The target is an ArnR1-like winged helix-turn-helix domain-containing protein from Sulfolobaceae, possibly just one domain of it.

Target sequence: MKFSAVNELHVVWGIALLDKKVRVSLDKIIALLTALNDKGDLPLSESRKIVGDKTSHPVIIRVLERLKVIERYKKGKSHYIKLTELGKKVIAAYHELDKSIFE

The binder is a nanobody, numbered sequentially along its chain, and it starts as: DVQLVESGGGLVQPGGSLRLSCAASGRTSSLFIMGWFRQAPGKEREFVVAIFVVVDTNDAVSLEGRFTISRDNAKNTVYLQINSLRPEDTAVYYCASITVRSRGYLDAPESYDYWGQGTLVTVSS

The predicted pose of the binder on its target:
């Protein structure tokens, strides 16, 4: 009997268990959260275009879901993502602080 | 000019639990993310988990599995709860933070602007 990948997930949050050089870009996180805040809920396919990289997109979505700043839902045959209340607060606070620092 | 101080490490038995703390002081208003890394003997430092600290709520952001990250905003403190400890969890655990000015990757140690000194967790075999 082989142990599944579940033991590896118990040690390290899902990002580090891939054994690949998984990169979770901060700029892409901010771009996605900003788009959700400005445009509202997005189809999952549109979020992939914002991230611009098929390899990192599912990792970024999982990270943001685990951090409870986005959630996904199904509408018809399509999957959508939306900001949570926490996610709205995070991106609003980021832009307020970012504006303050650069002035 | 942010200082991070970890605490809560120690010797524990397999199956036990431990809560690590990271207290931030100094110019903490620019902090965007705080997170935890660990380095086991003979291994590279690895990312464990992170949480947004830019909001002023005390909400815990629980991750599935044995690890939970949470914060106490009034104390500028982030916690790492480790449950069901195993010998392979033996490592030095480091707290680190990213400011809003930082660019890079959430899971890359070189993207973190401030680091604590580390706290040793030893799980007896």

The site on the target includes helical residues such as Trp13, Leu26, Asp27, Leu67, Val90 and Tyr94, along with a loop running from Val22 to Ser25. All structures and outcomes here are computed predictions, untested by experiment. Each design edits the binder and is compared with the current lead, the best design so far.

What does Ile33Pro do in CDR1? It brings a large predicted loss. Ile33 only grazes target Leu26, yet with proline the model cannot place the binder confidently. Proline restricts the backbone and lacks an amide hydrogen, so the damage may lie in the nanobody's own fold.

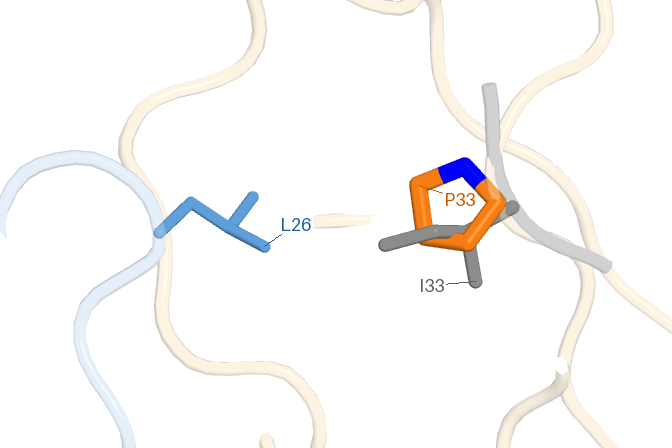
Ile33Pro near target Leu26, with the old side chain gray, the new one orange and target residues blue. Dashes in these pictures mark polar contacts in a single prediction; the discussion ignores those that don't recur across predictions.

How does Tyr105Lys fare in CDR3? It is predicted to weaken binding greatly. The tyrosine rests against target Arg23, Val24 and Ser25, whereas the lysine version has no reliable pose. A positive charge beside Arg23 may be unwelcome.

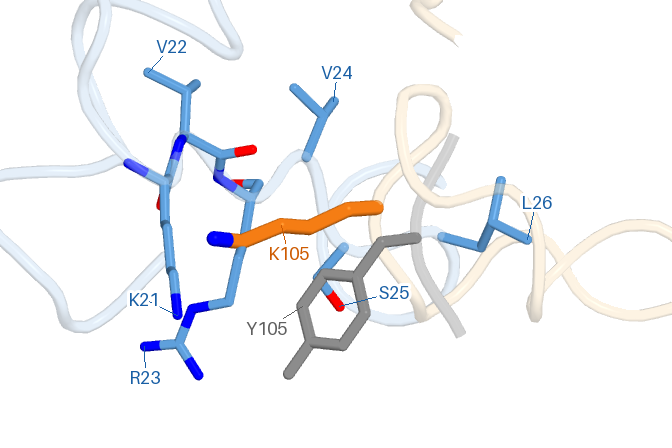
Tyr105Lys with target Arg23, Val24 and Ser25.

What about Ile98Val, Arg103Gln and Tyr105Asp together in CDR3? This is a far poorer predicted binder, with no dependable placement. The edits shorten a side chain touching target Leu26, remove the salt bridge to target Asp27, and put a charge where the tyrosine lay. Their effects cannot be separated.

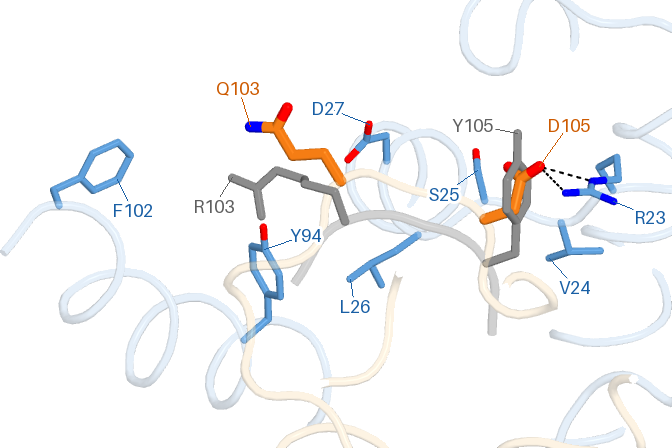
Tyr105Asp and Arg103Gln with target Arg23 through Asp27.

Suppose we combine Val55Met and Thr57Glu in CDR2 with Gly104Tyr in CDR3? The predicted loss is large, and the pose becomes uncertain. Val55 sits against target Lys89 and Val90, Thr57 brushes that lysine, and Gly104 forms a backbone hydrogen bond with target Leu26. Added bulk could crowd either patch.

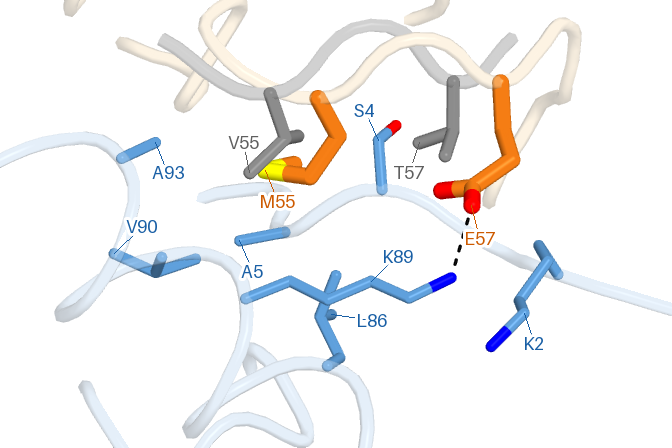
Val55Met and Thr57Glu near target Leu86, Lys89, Val90 and Ala93.

What follows from Val100Leu, Arg103Pro and Tyr105Gly in CDR3? They are predicted to be strongly deleterious, and no convincing complex emerges. Val100 fits against target Tyr94, Leu97 and Ile101. Enlarging it while introducing proline and glycine nearby may disturb both the packing and the loop's shape.

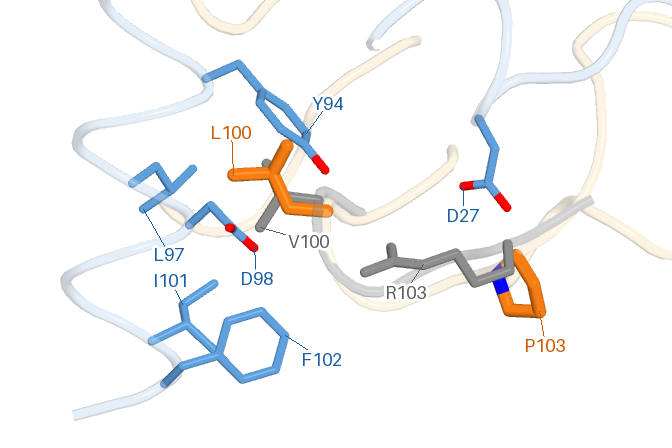
Val100Leu and Arg103Pro near target Asp27, Tyr94, Leu97 and Ile101.

How about Arg101Gln, also in CDR3? It is a predicted gain and becomes the current lead. The arginine lies against target Ile101 and hydrogen-bonds to its backbone, while glutamine keeps only the packing. A shorter, neutral side chain may suit this spot, but the contacts alone do not explain the improvement.

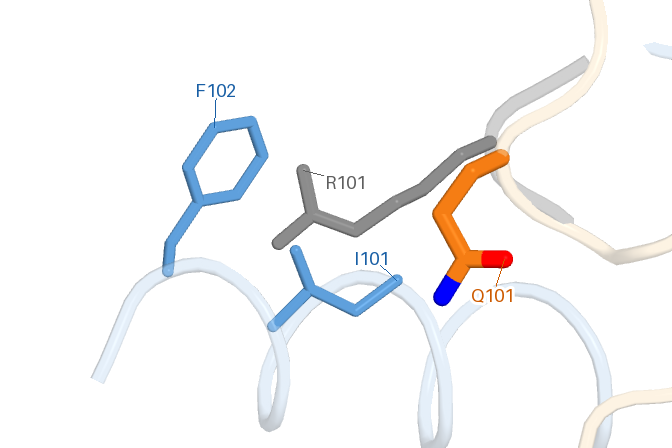
Arg101Gln with target Ile101 and Phe102.

What happens with Asp59Val in CDR2? Predicted binding weakens sharply, leaving no trustworthy pose. Asp59 hardly reaches target Leu86, so its contacts offer little explanation. The aspartate may help shape its own loop.

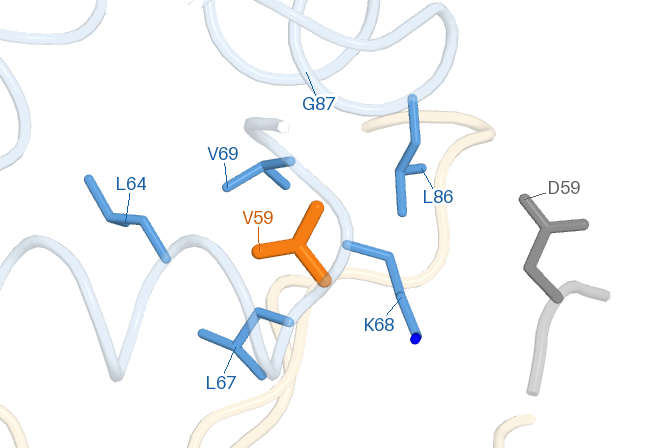
Asp59Val near target Leu67, Lys68 and Leu86.

And Val55Leu in CDR2, with Leu106Asn and Asp107Gly in CDR3? The design is a much poorer predicted binder that cannot be placed with confidence. Leu106 contacts target Val24 and Leu26, and Asp107 hydrogen-bonds to the backbone of that valine. A polar residue at 106 and no side chain at 107 could loosen this grip, though the larger residue at 55 may contribute.

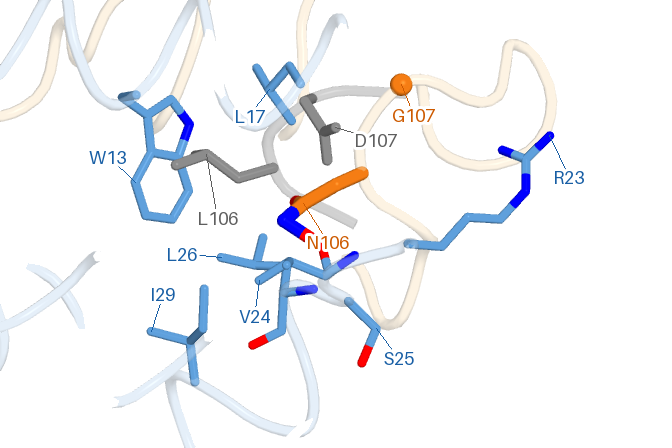
Leu106Asn and Asp107Gly near target Leu17, Val24 and Leu26.

Where do Phe32Leu, Phe52His and Asp107Arg, one in each CDR, take us? To a large predicted loss, with the pose unresolved. Phe32 covers target Ile30 and Tyr94, and Phe52 covers target Leu67, Val69 and Val90. Smaller or more polar replacements plausibly suit these hydrophobic surfaces less well, but the charge reversal at 107 could matter too.

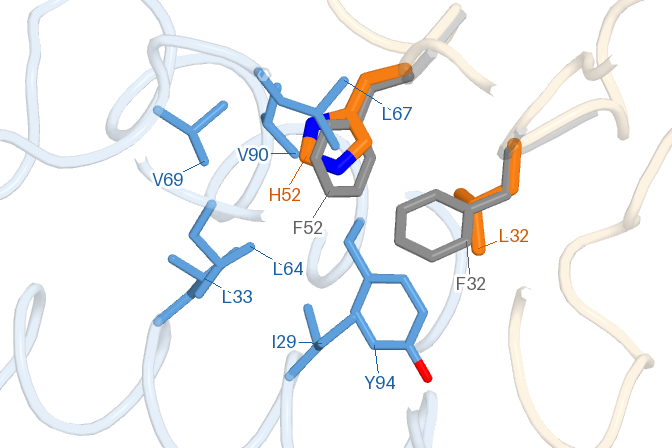
Phe52His and Phe32Leu near target Leu67, Val69, Val90 and Tyr94.

What of Ala50Glu and Ile51Thr in CDR2, plus Leu106Ile in CDR3? Together they are predicted to be highly deleterious, and no firm pose is found. Ala50 and Ile51 lightly touch target Leu67, with Ala50 also near target Trp13. Burying a glutamate there could be costly, as could changing the side-chain shape at 106.

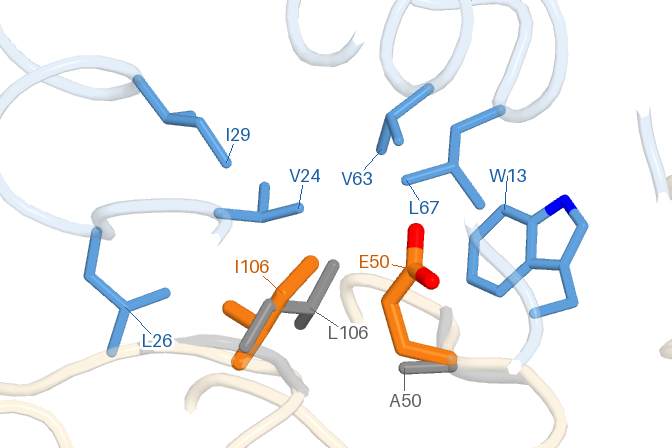
Leu106Ile and Ala50Glu near target Trp13, Val24, Leu26 and Leu67.

What does Asp107Asn do in CDR3? It is predicted to strengthen binding, and joins Arg101Gln in the current lead. Aspartate hydrogen-bonds to the backbone of target Val24. Asparagine bonds to the backbones of both Val22 and Val24, and nestles against target Leu17 and Val24. The pose shifts, bringing binder Asp59 against target Leu86. An amide can donate as well as accept hydrogen bonds and is easier to bury than a charge, which probably helps here.

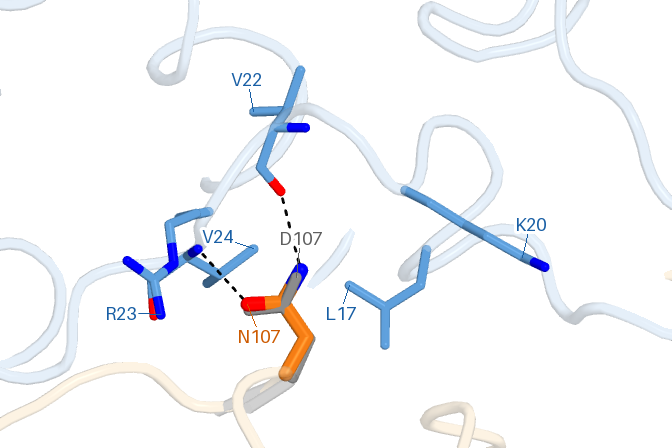
Asp107Asn with target Leu17, Val22 and Val24.

How does Ile98Leu compare, in CDR3? It is predicted to be neutral, so the current lead stays. Either isomer contacts target Leu26. Elsewhere, binder Phe32 reaches target Val90 and the backbone of binder Val100 hydrogen-bonds to target Tyr94, while the Arg103 salt bridge disappears. These changes may cancel.

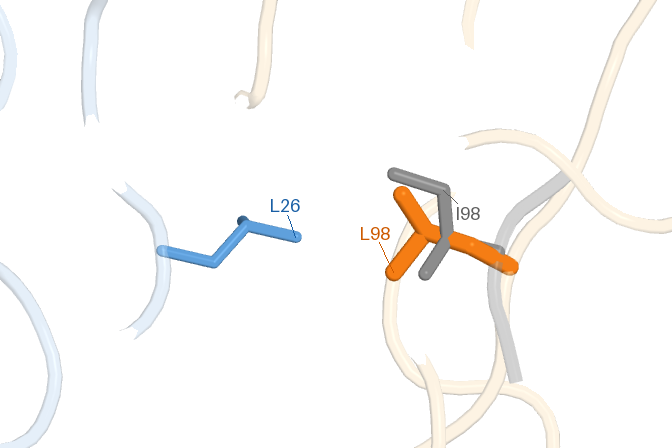
Ile98Leu with target Leu26.

Suppose we make Asp59Pro in CDR2, with Arg103Ala and Tyr105Glu in CDR3? A large predicted loss follows, without a credible pose. The edits replace the residue touching target Leu86, remove the partner of target Asp27, and put a charge against the target loop. Positions 59 and 105 have each proved sensitive alone, so the missing salt bridge need not be responsible.

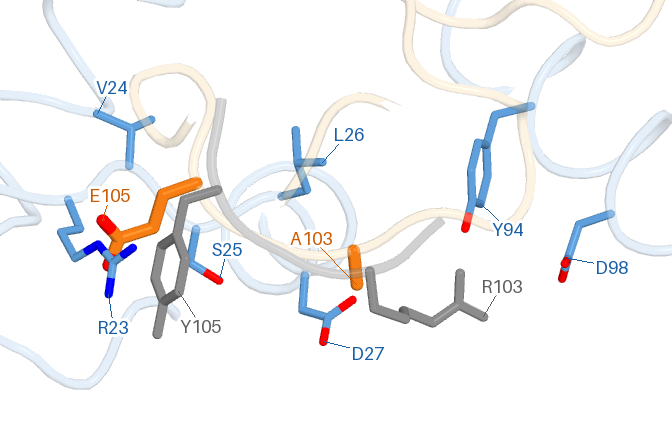
Tyr105Glu and Arg103Ala near target Arg23, Ser25 and Asp27.

What comes of Val55Ile in CDR2, with Gln101Lys and Glu110Leu in CDR3? This is a poorer predicted binder. Ile55 gives up valine's packing on target Lys89 and Val90 and just skims Ala93. Leu110 loses glutamate's salt bridge to target Arg23. Lys101 gains one to target Asp98 and lies against target Ile101 and Phe102, but those additions do not rescue the combination.

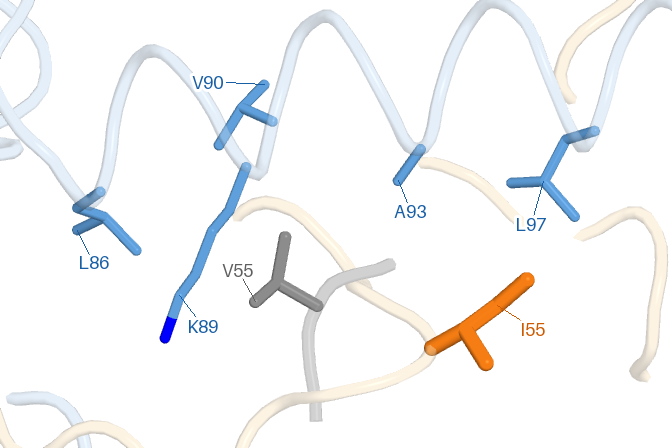
Val55Ile near target Lys89, Val90 and Ala93.

And Arg103Leu by itself in CDR3? Predicted binding is about unchanged, and the edit is not kept. Leucine trades the salt bridge with target Asp27 for hydrophobic contact with target Leu26 and Tyr94. As the pose shifts, binder Glu64 meets target Trp13 and binder Asp59 leaves target Leu86. The salt bridge therefore seems replaceable.

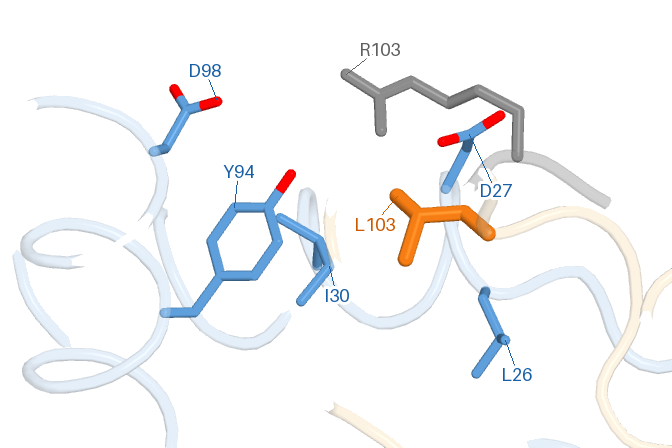
Arg103Leu with target Leu26, Asp27 and Tyr94.

What do Ile51Met in CDR2 and Ile98Leu and Ala108Trp in CDR3 do together? They are predicted to be beneficial, and all three enter the current lead. Trp108 lies against target Arg23, which alanine scarcely reached, and an aromatic ring is a good partner for arginine. Met51 still only grazes target Leu67, and Leu98 keeps the contact with target Leu26.

The pose shifts, and the Phe32 and Val100 contacts seen with Ile98Leu return. Binder Asp59, Leu106 and Glu110 lose their respective contacts with target Leu86, Leu26 and Arg23. Since Ile98Leu alone was neutral, the tryptophan is a tempting explanation, but no design isolates it.

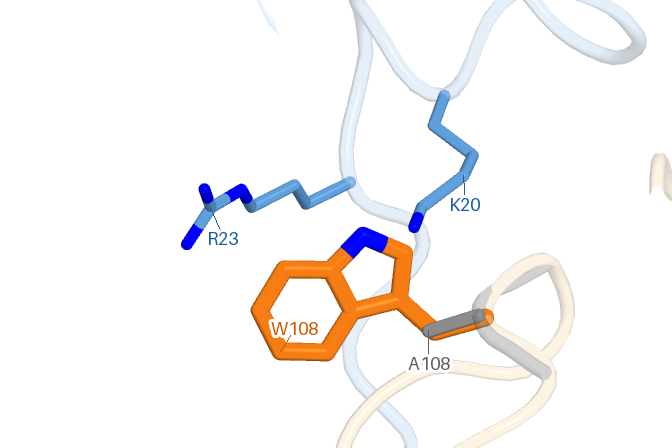
Ala108Trp with target Lys20 and Arg23.

How does Leu106Val fare in CDR3? It is predicted to weaken binding substantially. Valine keeps both the backbone hydrogen bond and the packing with target Val24, so the local contacts do not explain the loss. The pose moves, however, and binder Phe32 meets target Leu26 while binder Leu98 leaves it. Leucine's length and shape may help seat the whole loop.

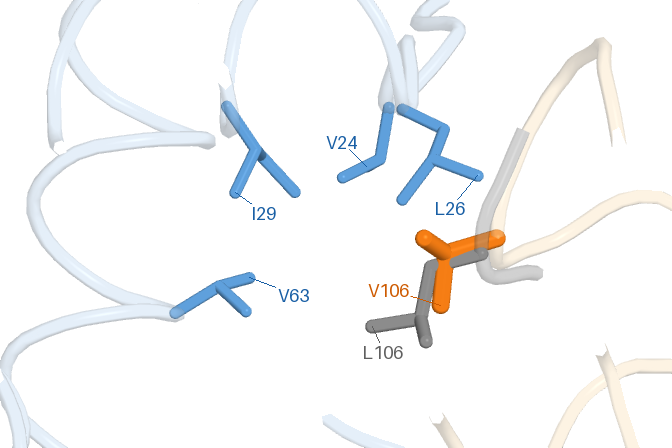
Leu106Val with target Val24, Leu26, Ile29 and Val63.

What about Tyr105Ala in CDR3? The predicted effect is neutral, and the current lead keeps its tyrosine. Alanine still touches target Arg23 and Val24, though not Ser25. Binder Leu63 gains contact with target Trp13, and the Arg103 salt bridge is lost. The ring appears dispensable here, suggesting that the earlier trouble with lysine came from what it introduced.

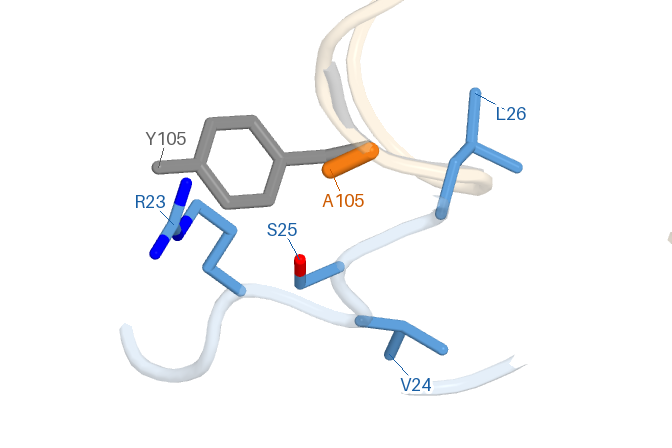
Tyr105Ala with target Arg23, Val24 and Ser25.

What happens with Val55Ile and Asp59Phe in CDR2, plus Asn107Asp in CDR3? The predicted loss is large, and the binder has no assured placement. Bulkier residues replace those against target Lys89, Val90 and Lys68, and position 107 gives up the amide that bonds to target Val22 and Val24. That reversal undoes an earlier predicted gain, although any of the edits could contribute.

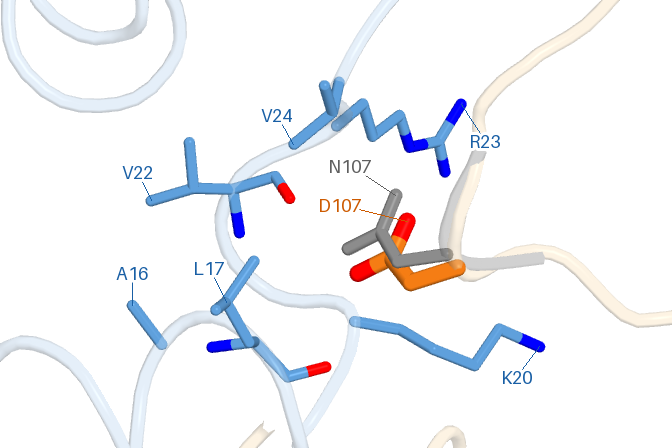
Asn107Asp near target Leu17, Val22 and Val24.

The best design overall carries Ile51Met, Ile98Leu, Arg101Gln, Asp107Asn and Ala108Trp. It is a far better predicted binder than the start, with a confidently modelled interface.

Its sequence is: DVQLVESGGGLVQPGGSLRLSCAASGRTSSLFIMGWFRQAPGKEREFVVAMFVVVDTNDAVSLEGRFTISRDNAKNTVYLQINSLRPEDTAVYYCASLTVQSRGYLNWPESYDYWGQGTLVTVSS

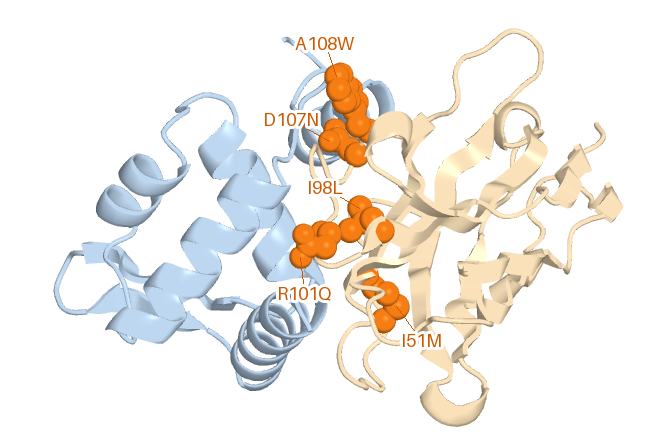
The whole final complex, with the target pale blue, the binder pale orange and side chains that differ from the start as orange spheres.

So what does this target want? Along its Val22 to Leu26 stretch, the predictions favor backbone hydrogen bonds from binder Gly104 and Leu106, with leucine's particular shape at 106 and a neutral amide at 107. Tryptophan at 108 covers target Arg23, though its benefit is seen only in combination. Glutamine is preferred to arginine at 101, where it touches target Ile101 and, in the best design, hydrogen-bonds to target Asp98.

On the target's helices, the favored designs keep hydrophobic side chains: phenylalanine at binder positions 32 and 52, valine at 54, 55 and 100, and leucine or isoleucine at 98. Most of this evidence comes from contacts and combined edits. There is more freedom at 103, which accepts arginine or leucine, and at 105, which accepts tyrosine or alanine.

The predictions argue against proline at 33, valine at 59 or 106, and lysine at 105. Less certainly, because these edits came in groups, they also discourage acidic residues at 105, anything larger than valine at 55, and other replacements for Asp59 or Leu106.